Reshaping a minibinder for a DUF1934 protein

The starting design was an 82-residue minibinder whose three helices lay against a largely β-stranded site on its target, a DUF1934 domain-containing protein from Lachnospiraceae.

Target sequence: MKENVLISITGRHLTDEDENTIETKQPGKYAYFRGKHIIRYEEYPELEDDVPPIAVPCMLKLDANNVVLTKKGDTPMKMHFSPGISHNTLYQTPIGALPLSIDTTHLEMIENDNEIRVELSYSLNMNGSPVSECTMSILVQ

Starting design: MRRKESTEEVKEKLIEKIKRRLSKLPKDASLETRLNVFEKVLYEYIAYYLESGQSASPKQIIEVYEAIEEEKRKYLKKVLAQ

This is the structural model for those sequences.
């Protein structure tokens, strides 16, 4: 894997009535350290209509059994995906801190010299309530 | 060219979704089950928008929350008055 990479993430949230898709694509920096693929990148979420976006530092840590996505900034987020393990975190939101639970049902990682592909399936629960059934596809190339 | 939904459009869509889910519940559904519809719709919105790189503003999230809470209060008043 080269140091300069392109990170593509496609997320899908399935609810009772619809499916919502999240797509991001941005450049990043790749490193391999202590058995993990580490990818650092930035996101630029919209704030208010006339407020310029502020960079949010993000990190992906990947191995055969774990995907960890961390976003820093004013509302930090950590999502940990590991099959058969329920990972809990406290998600800071404008309406307060909400307990978030992630139950990963499928994780497949395929890697070669030029790219890493990850396919995830997981369930989200928030404040004890089921929210959505989700998938996430990650491509680092 | 995809335009961004206004806060009012988001509120209207989510309240309509709540009403549809309530109408699909069994007639003997508990009050807890009915009130959980409001909470679940709110959390679906929060999870999607905060996870995306194109998330809603903090102001929109608060306004959506307040609108759903107000609709829940109206619903509760109606149910308890029967």
């Amino acid at each position: 894997m080269k140091e300069n990479v392109l990170i593509s993430i496609t997320g899908r949230h399935l609810t009772d009535e619809d499916e919502n898709t999240i797509e991001t694509k941005q450049p990043g920096k790749y490193a391999y350290f202590r058995g993990k693929h580490i990818i650092r990148y930035e996101e630029y979420p919209e704030l208010e209509d006339d407020v310029p976006p502020i960079a949010v530092p993000c990190m992906l840590k990947l191995d055969a059994n774990n995907v960890v996505l961390t976003k820093k900034g004013d509302t930090p987020m950590k999502m940990h995906f590991s099959p058969g393990i329920s990972h809990n975190t406290l998600y800071q939101t404008p309406i307060g801190a909400l307990p978030l639970s992630i139950d990963t049902t499928h994780l497949e990682m395929i890697e070669n010299d030029n790219e890493i592909r990850v396919e995830l399936s997981y369930s989200l629960n928030m404040n004890g309530s089921p929210v959505s059934e989700c998938t996430m596809s990650i491509l680092v190339q | 060219m995809r335009r961004k939904e206004s806060t009012e459009e988001v509120k209207e869509k989510l309240i309509e979704k709540i009403k549809r889910r309530l109408s699909k519940l069994p007639k003997d559904a508990s009050l807890e089950t009915r009130l959980n519809v409001f909470e679940k719709v709110l959390y679906e919105y929060i999870a999607y928008y905060l996870e995306s790189g194109q998330s809603a503003s903090p102001k929109q999230i608060i306004e959506v929350y307040e609108a759903i809470e107000e609709e829940k209060r109206k619903y509760l008043k109606k149910v308890l008055a029967q």

Helix 1 offered positive charges to target Glu17 and Asp18, helix 2 and the following loop lay against the strands, and helix 3 covered target Pro94 and Ile95. All structures and binding effects here are computed estimates that only experiments could confirm. Each trial was compared with the baseline, the best design up to that point. Residues belong to the binder unless marked as the target's.

The first trial put tyrosine in place of Arg21, glutamate in place of Lys40 and phenylalanine in place of Glu51. Predicted affinity hardly changed, and the baseline stood. A salt bridge to target Glu17 and hydrogen bonds to target Pro130, His13 and Tyr122 disappeared. Phe51 instead rested against the last two, so packing may have offset the polar losses.

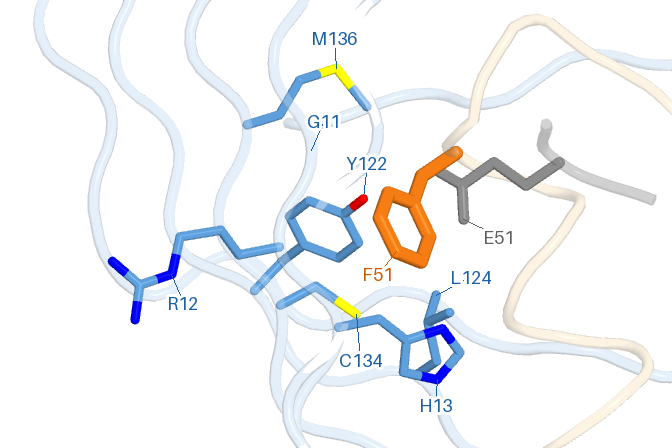
Phenylalanine (orange) in place of Glu51 (gray), with target residues including His13, Tyr122 and Cys134 in blue. Dashes in these pictures mark polar contacts in a single prediction; some don't hold up in repeat predictions, and the text doesn't count them.

Arginine in place of Tyr48, on helix 2, was expected to enhance affinity and entered the baseline. Tyrosine had touched target Asn20 and Ile22 and hydrogen-bonded to the backbone of target Thr21. Arginine kept only the first contact, while Tyr49 took over at target Ile22. Positive charge may suit this acidic neighbourhood, although no new salt bridge appeared.

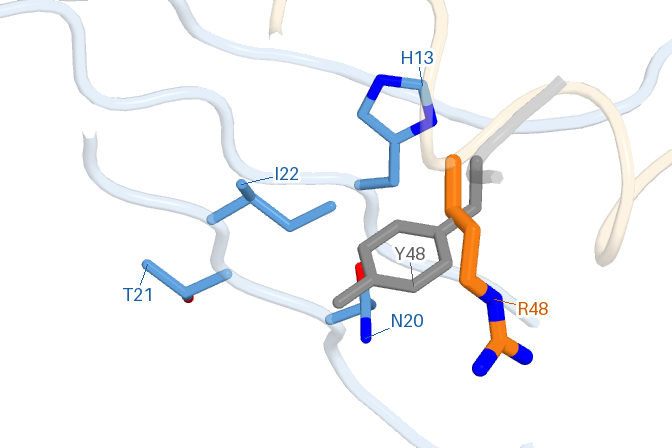
Arginine in place of Tyr48, beside target Asn20, Thr21 and Ile22.

With tyrosine in place of Lys17 and lysine in place of Pro58, the modelled interface deteriorated, and both were dropped. Tyr17 hydrogen-bonded to target Thr15 but could not keep lysine's salt bridge to target Asp18. Lys58 still touched target Pro94, though proline may better suit the start of helix 3.

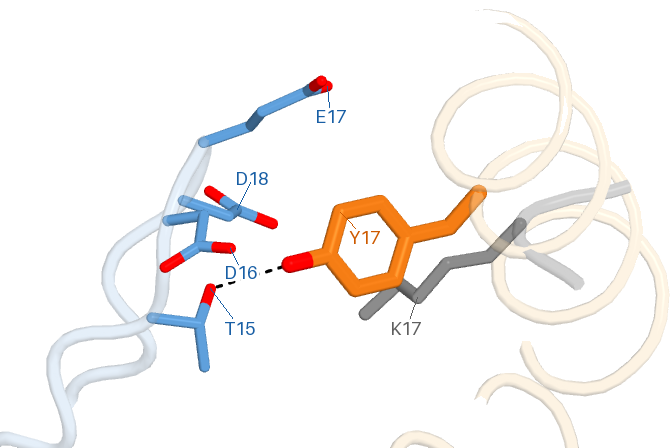
Tyrosine in place of Lys17, near target Thr15, Glu17 and Asp18.

Leucine in place of Glu39, valine in place of Leu42 and alanine in place of Ile46 were together expected to reduce affinity and were discarded. Along helix 2, Leu39 reached target Met126 and position 42 remained peripheral. Ala46 kept target Tyr91 but lost target Ile95, suggesting that a methyl group was too small for this hydrophobic patch.

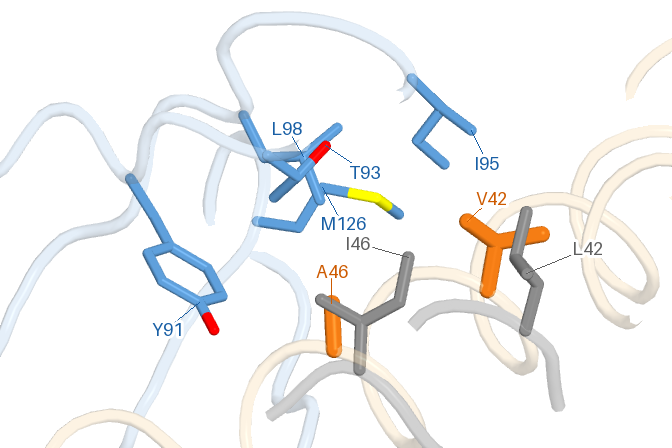
Alanine in place of Ile46 and valine in place of Leu42, near target Tyr91 and Ile95.

Lysine in place of Arg3 and glutamine in place of Glu44 left predicted affinity about level, so neither was kept. Position 3 made no lasting contact. Gln44 still lay against target Thr15 and Val131, added a hydrogen bond to the latter's backbone and removed a negative charge near target Glu17, without evident benefit.

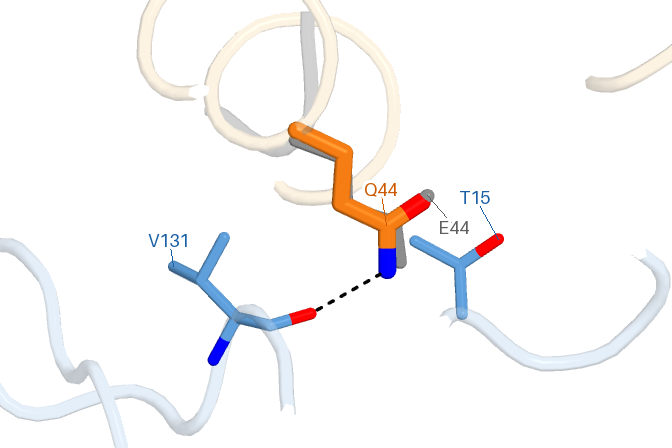
Glutamine in place of Glu44, with target Thr15 and Val131.

Next came tyrosine in place of Lys40, phenylalanine in place of Leu50 and aspartate in place of Pro58. The modelled interface deteriorated, leaving the baseline unchanged. In the loop, Phe50 added contacts with target Met77 and Met79, but the backbone hydrogen bonds from positions 50 and 53 to target Lys71 and Glu43 vanished. The bulkier ring may have displaced the loop, though position 40 also lost its bond to target Pro130.

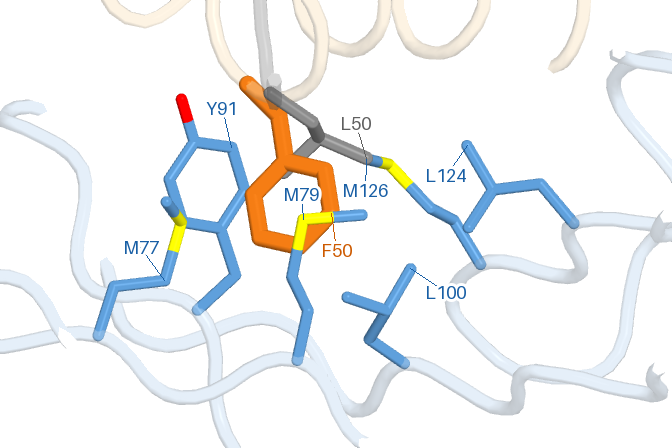
Phenylalanine in place of Leu50, among target Met77, Met79, Tyr91, Leu100 and Leu124.

Leucine in place of Tyr43, phenylalanine in place of Ser55 and asparagine in place of Lys59 made little difference to expected affinity and were set aside. Leu43 stayed on target Met126, exchanging target Leu98 and Asn127 for target Val131. Phe55 reached target Tyr91, and Asn59 hydrogen-bonded to target Glu48. Gains and losses may have cancelled.

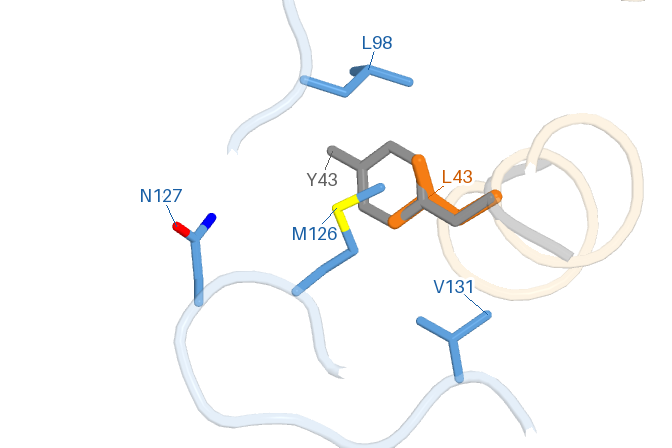
Leucine in place of Tyr43, near target Leu98, Met126, Asn127 and Val131.

A trial of arginine in place of both Lys40 and Tyr43, with aspartate in place of Gly53, was expected to reduce affinity and was not carried forward. Arg40 preserved the bond to target Pro130, but Arg43 lost target Leu98. Asp53 set a carboxylate against target Glu43, where glycine had made a backbone hydrogen bond, so repulsion plausibly contributed.

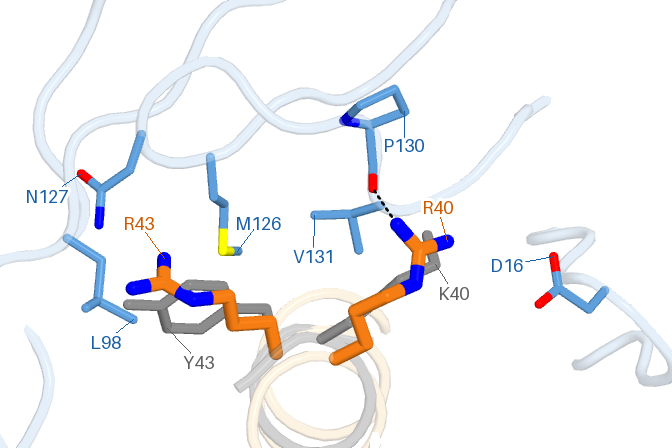
Arginine in place of Tyr43 and Lys40, near target Leu98, Met126 and Pro130.

With leucine in place of Ile46, alanine in place of Ser52 and glycine in place of Gln54, the modelled interface improved, giving a new baseline. Position 46 traded packing against target Tyr91 and Ile95 for a backbone hydrogen bond to that tyrosine, while Leu42 picked up target Ile95. Both loop positions had only grazed the surface. Now Ala52 nestled against target Ile9 and Thr24, and the Gly54 backbone bonded to target Glu43. Smaller residues perhaps let the loop settle closer, but no substitution was tested alone.

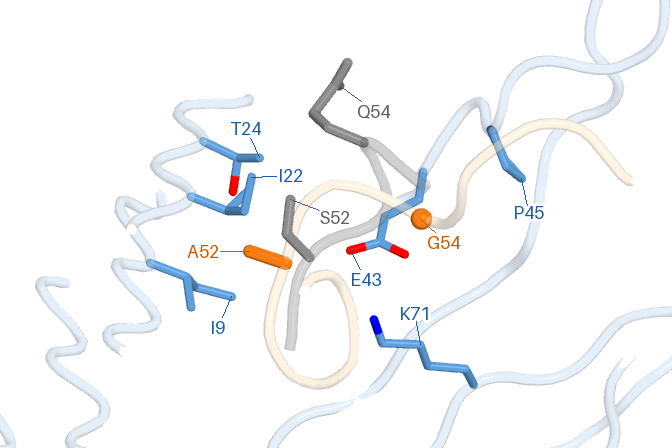
Alanine in place of Ser52 and glycine in place of Gln54, near target Ile9, Thr24 and Glu43.

Glutamate in place of Lys40, tyrosine in place of Arg48 and lysine in place of Tyr65 were expected to reduce affinity sharply and were rejected. Position 40 lost its bonds to the backbone of target Pro130 and Val131, and position 48 its bond to target Asn20, while Lys65 still touched target Ile95. Restoring Tyr48 undid an earlier gain and probably contributed. The share of Glu40 was less clear, since it had also appeared in a neutral trial.

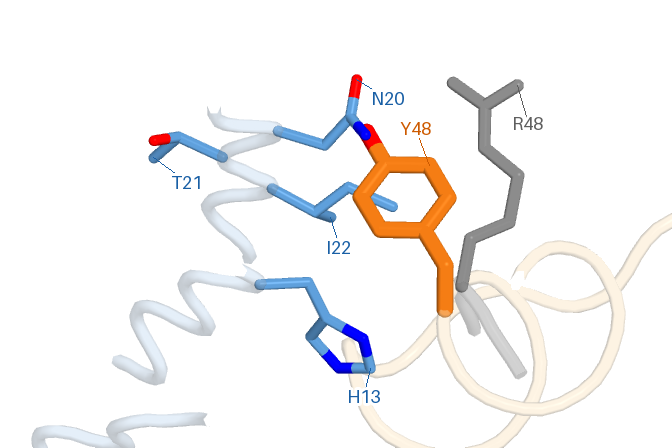
Tyrosine in place of Arg48, beside target His13, Asn20 and Ile22.

Aspartate in place of Leu46, proline in place of Ala56 and methionine in place of Ile61 followed. The modelled interface deteriorated greatly, and the baseline held. Asp46 hydrogen-bonded to target Tyr91 but brought charge into a hydrophobic patch, where shedding water is probably costly. Met61 largely withdrew from target Pro94, and position 56 stayed marginal.

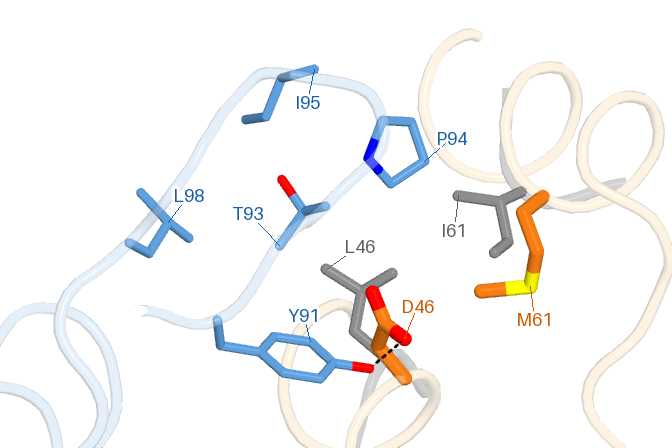
Aspartate in place of Leu46 and methionine in place of Ile61, near target Tyr91, Pro94 and Ile95.

Lysine in place of Arg3, now alone, left expected affinity essentially unchanged and was not retained. Neither side chain steadily engaged the target from this N-terminal loop.

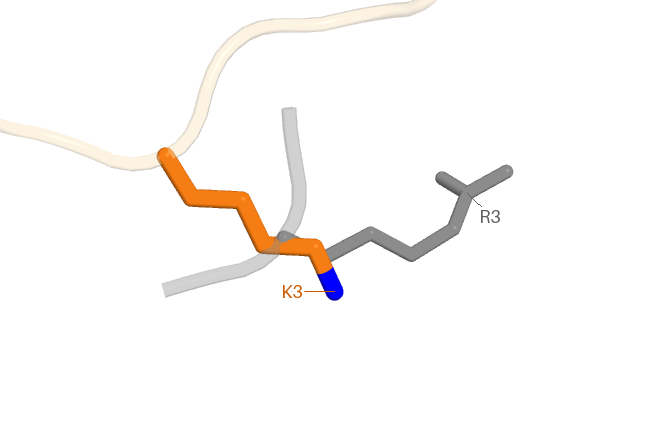
Lysine in place of Arg3, with the old binder overlaid on the new pose and no target residue near enough to draw.

Phenylalanine in place of Leu42, glutamate in place of Ala47 and glutamine in place of Tyr49 were expected to reduce affinity and were dropped. Phe42 stayed on target Ile95, but Gln49 lost the ring's contact with target Ile22. Where alanine had scarcely reached the target, Glu47 bonded to target His13 and pressed against target Leu124, Met126 and Val131, probably poor surroundings for a carboxylate.

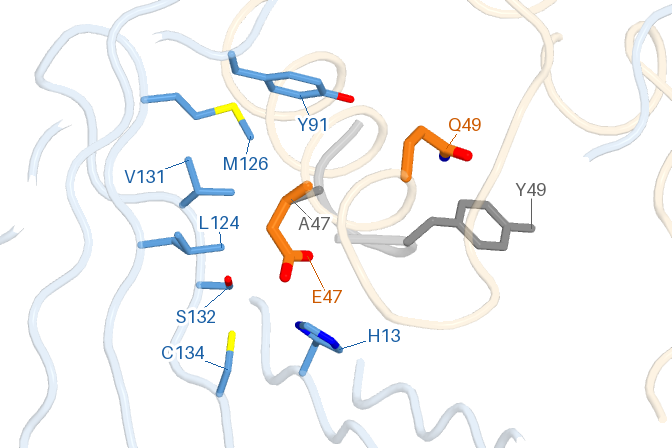
Glutamate in place of Ala47 and glutamine in place of Tyr49, near target His13, Tyr91, Leu124 and Met126.

With glycine in place of Ala47 and tryptophan in place of Tyr49, the modelled interface improved, and both joined the baseline. Gly47 only brushed target His13 and Met126, while Trp49 rested on target Ile22 as tyrosine had. A broader ring might cover that residue better, but the contacts did not explain the gain or separate the two substitutions.

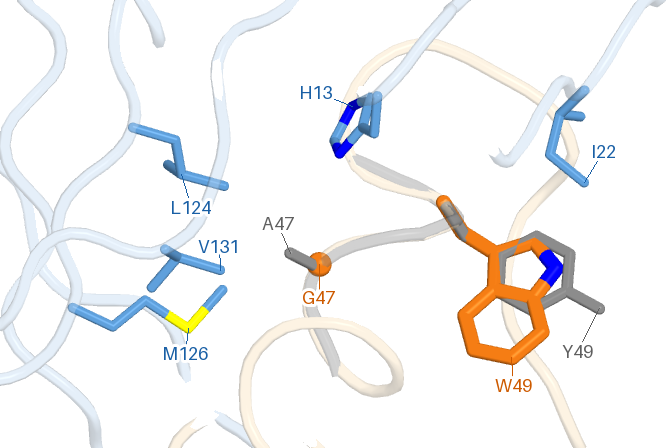
Tryptophan in place of Tyr49 and glycine in place of Ala47, near target His13, Ile22 and Met126.

Glutamine in place of Arg21, valine in place of Tyr43 and serine in place of Tyr65 were expected to reduce affinity, so none was kept. Gln21 lost a hydrogen bond to target Thr15 and a salt bridge to target Asp18. Val43 retained target Met126 and Val131 but fell short of target Leu98 and Asn127, while Ser65 still met target Ile95. Leu43 had shed the same contacts in a neutral trial, so that loss alone may not account for the decline.

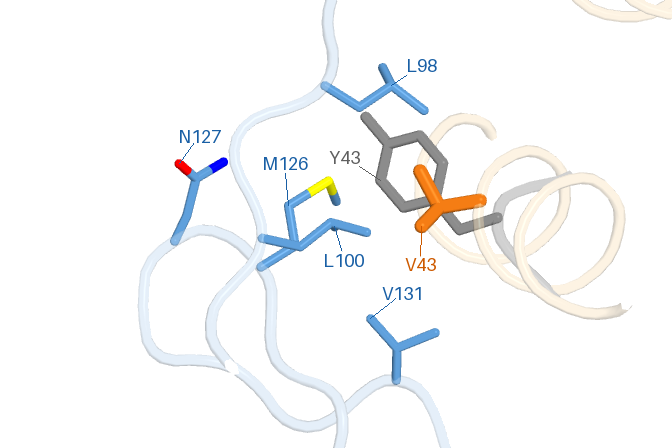
Valine in place of Tyr43, near target Leu98, Met126, Asn127 and Val131.

Glutamine in place of Lys59 had no appreciable effect on predicted affinity, and the baseline remained. Both side chains merely skimmed target Glu48 from helix 3.

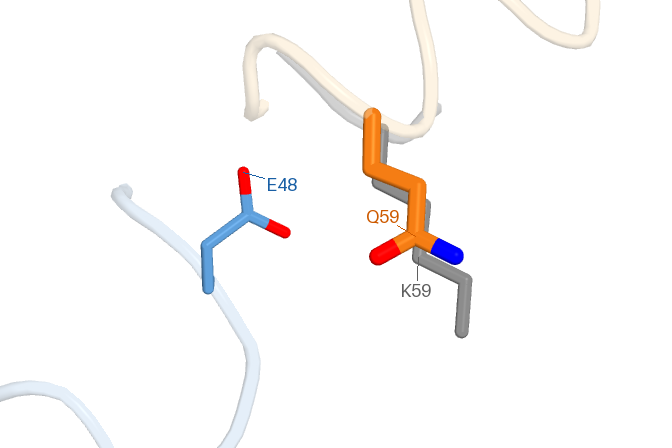
Glutamine in place of Lys59, beside target Glu48.

The best design overall carried Leu46, Gly47, Arg48, Trp49, Ala52 and Gly54. Its interface was confidently modelled and greatly improved over the start.

Final design: MRRKESTEEVKEKLIEKIKRRLSKLPKDASLETRLNVFEKVLYEYLGRWLEAGGSASPKQIIEVYEAIEEEKRKYLKKVLAQ

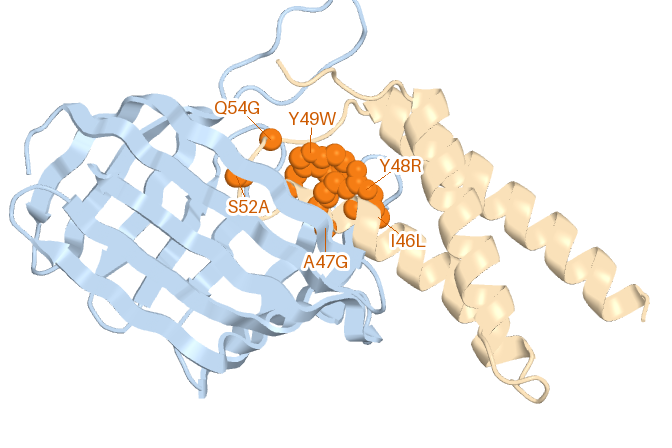
The final complex, with the target pale blue, the binder pale orange and side chains that differ from the start as orange spheres.

For this target, the predictions favor a close fit from the end of helix 2 and its loop. That means leucine at 50 among target Met77, Met79, Tyr91, Leu100 and Leu124, a sizeable aliphatic residue at 46, an aromatic ring at 49 against target Ile22, and small residues at 47 and 52 to 54. Arginine at 48 was the only gain isolated by a single substitution, so the other preferences are more tentative. Glu51 bonds to target His13 and Tyr122, although phenylalanine was tolerated in one combination.

Around this core, the models favor basic residues on helix 1 facing target Glu17 and Asp18, tyrosine or perhaps leucine at 43 over target Met126, and Pro58, Ile61, Ile62 and Tyr65 covering target Pro94 and Ile95. They argue against carboxylates at 46, 47 or 53, against giving up the salt bridges to target Asp18, and against extra bulk that costs the loop its backbone hydrogen bonds.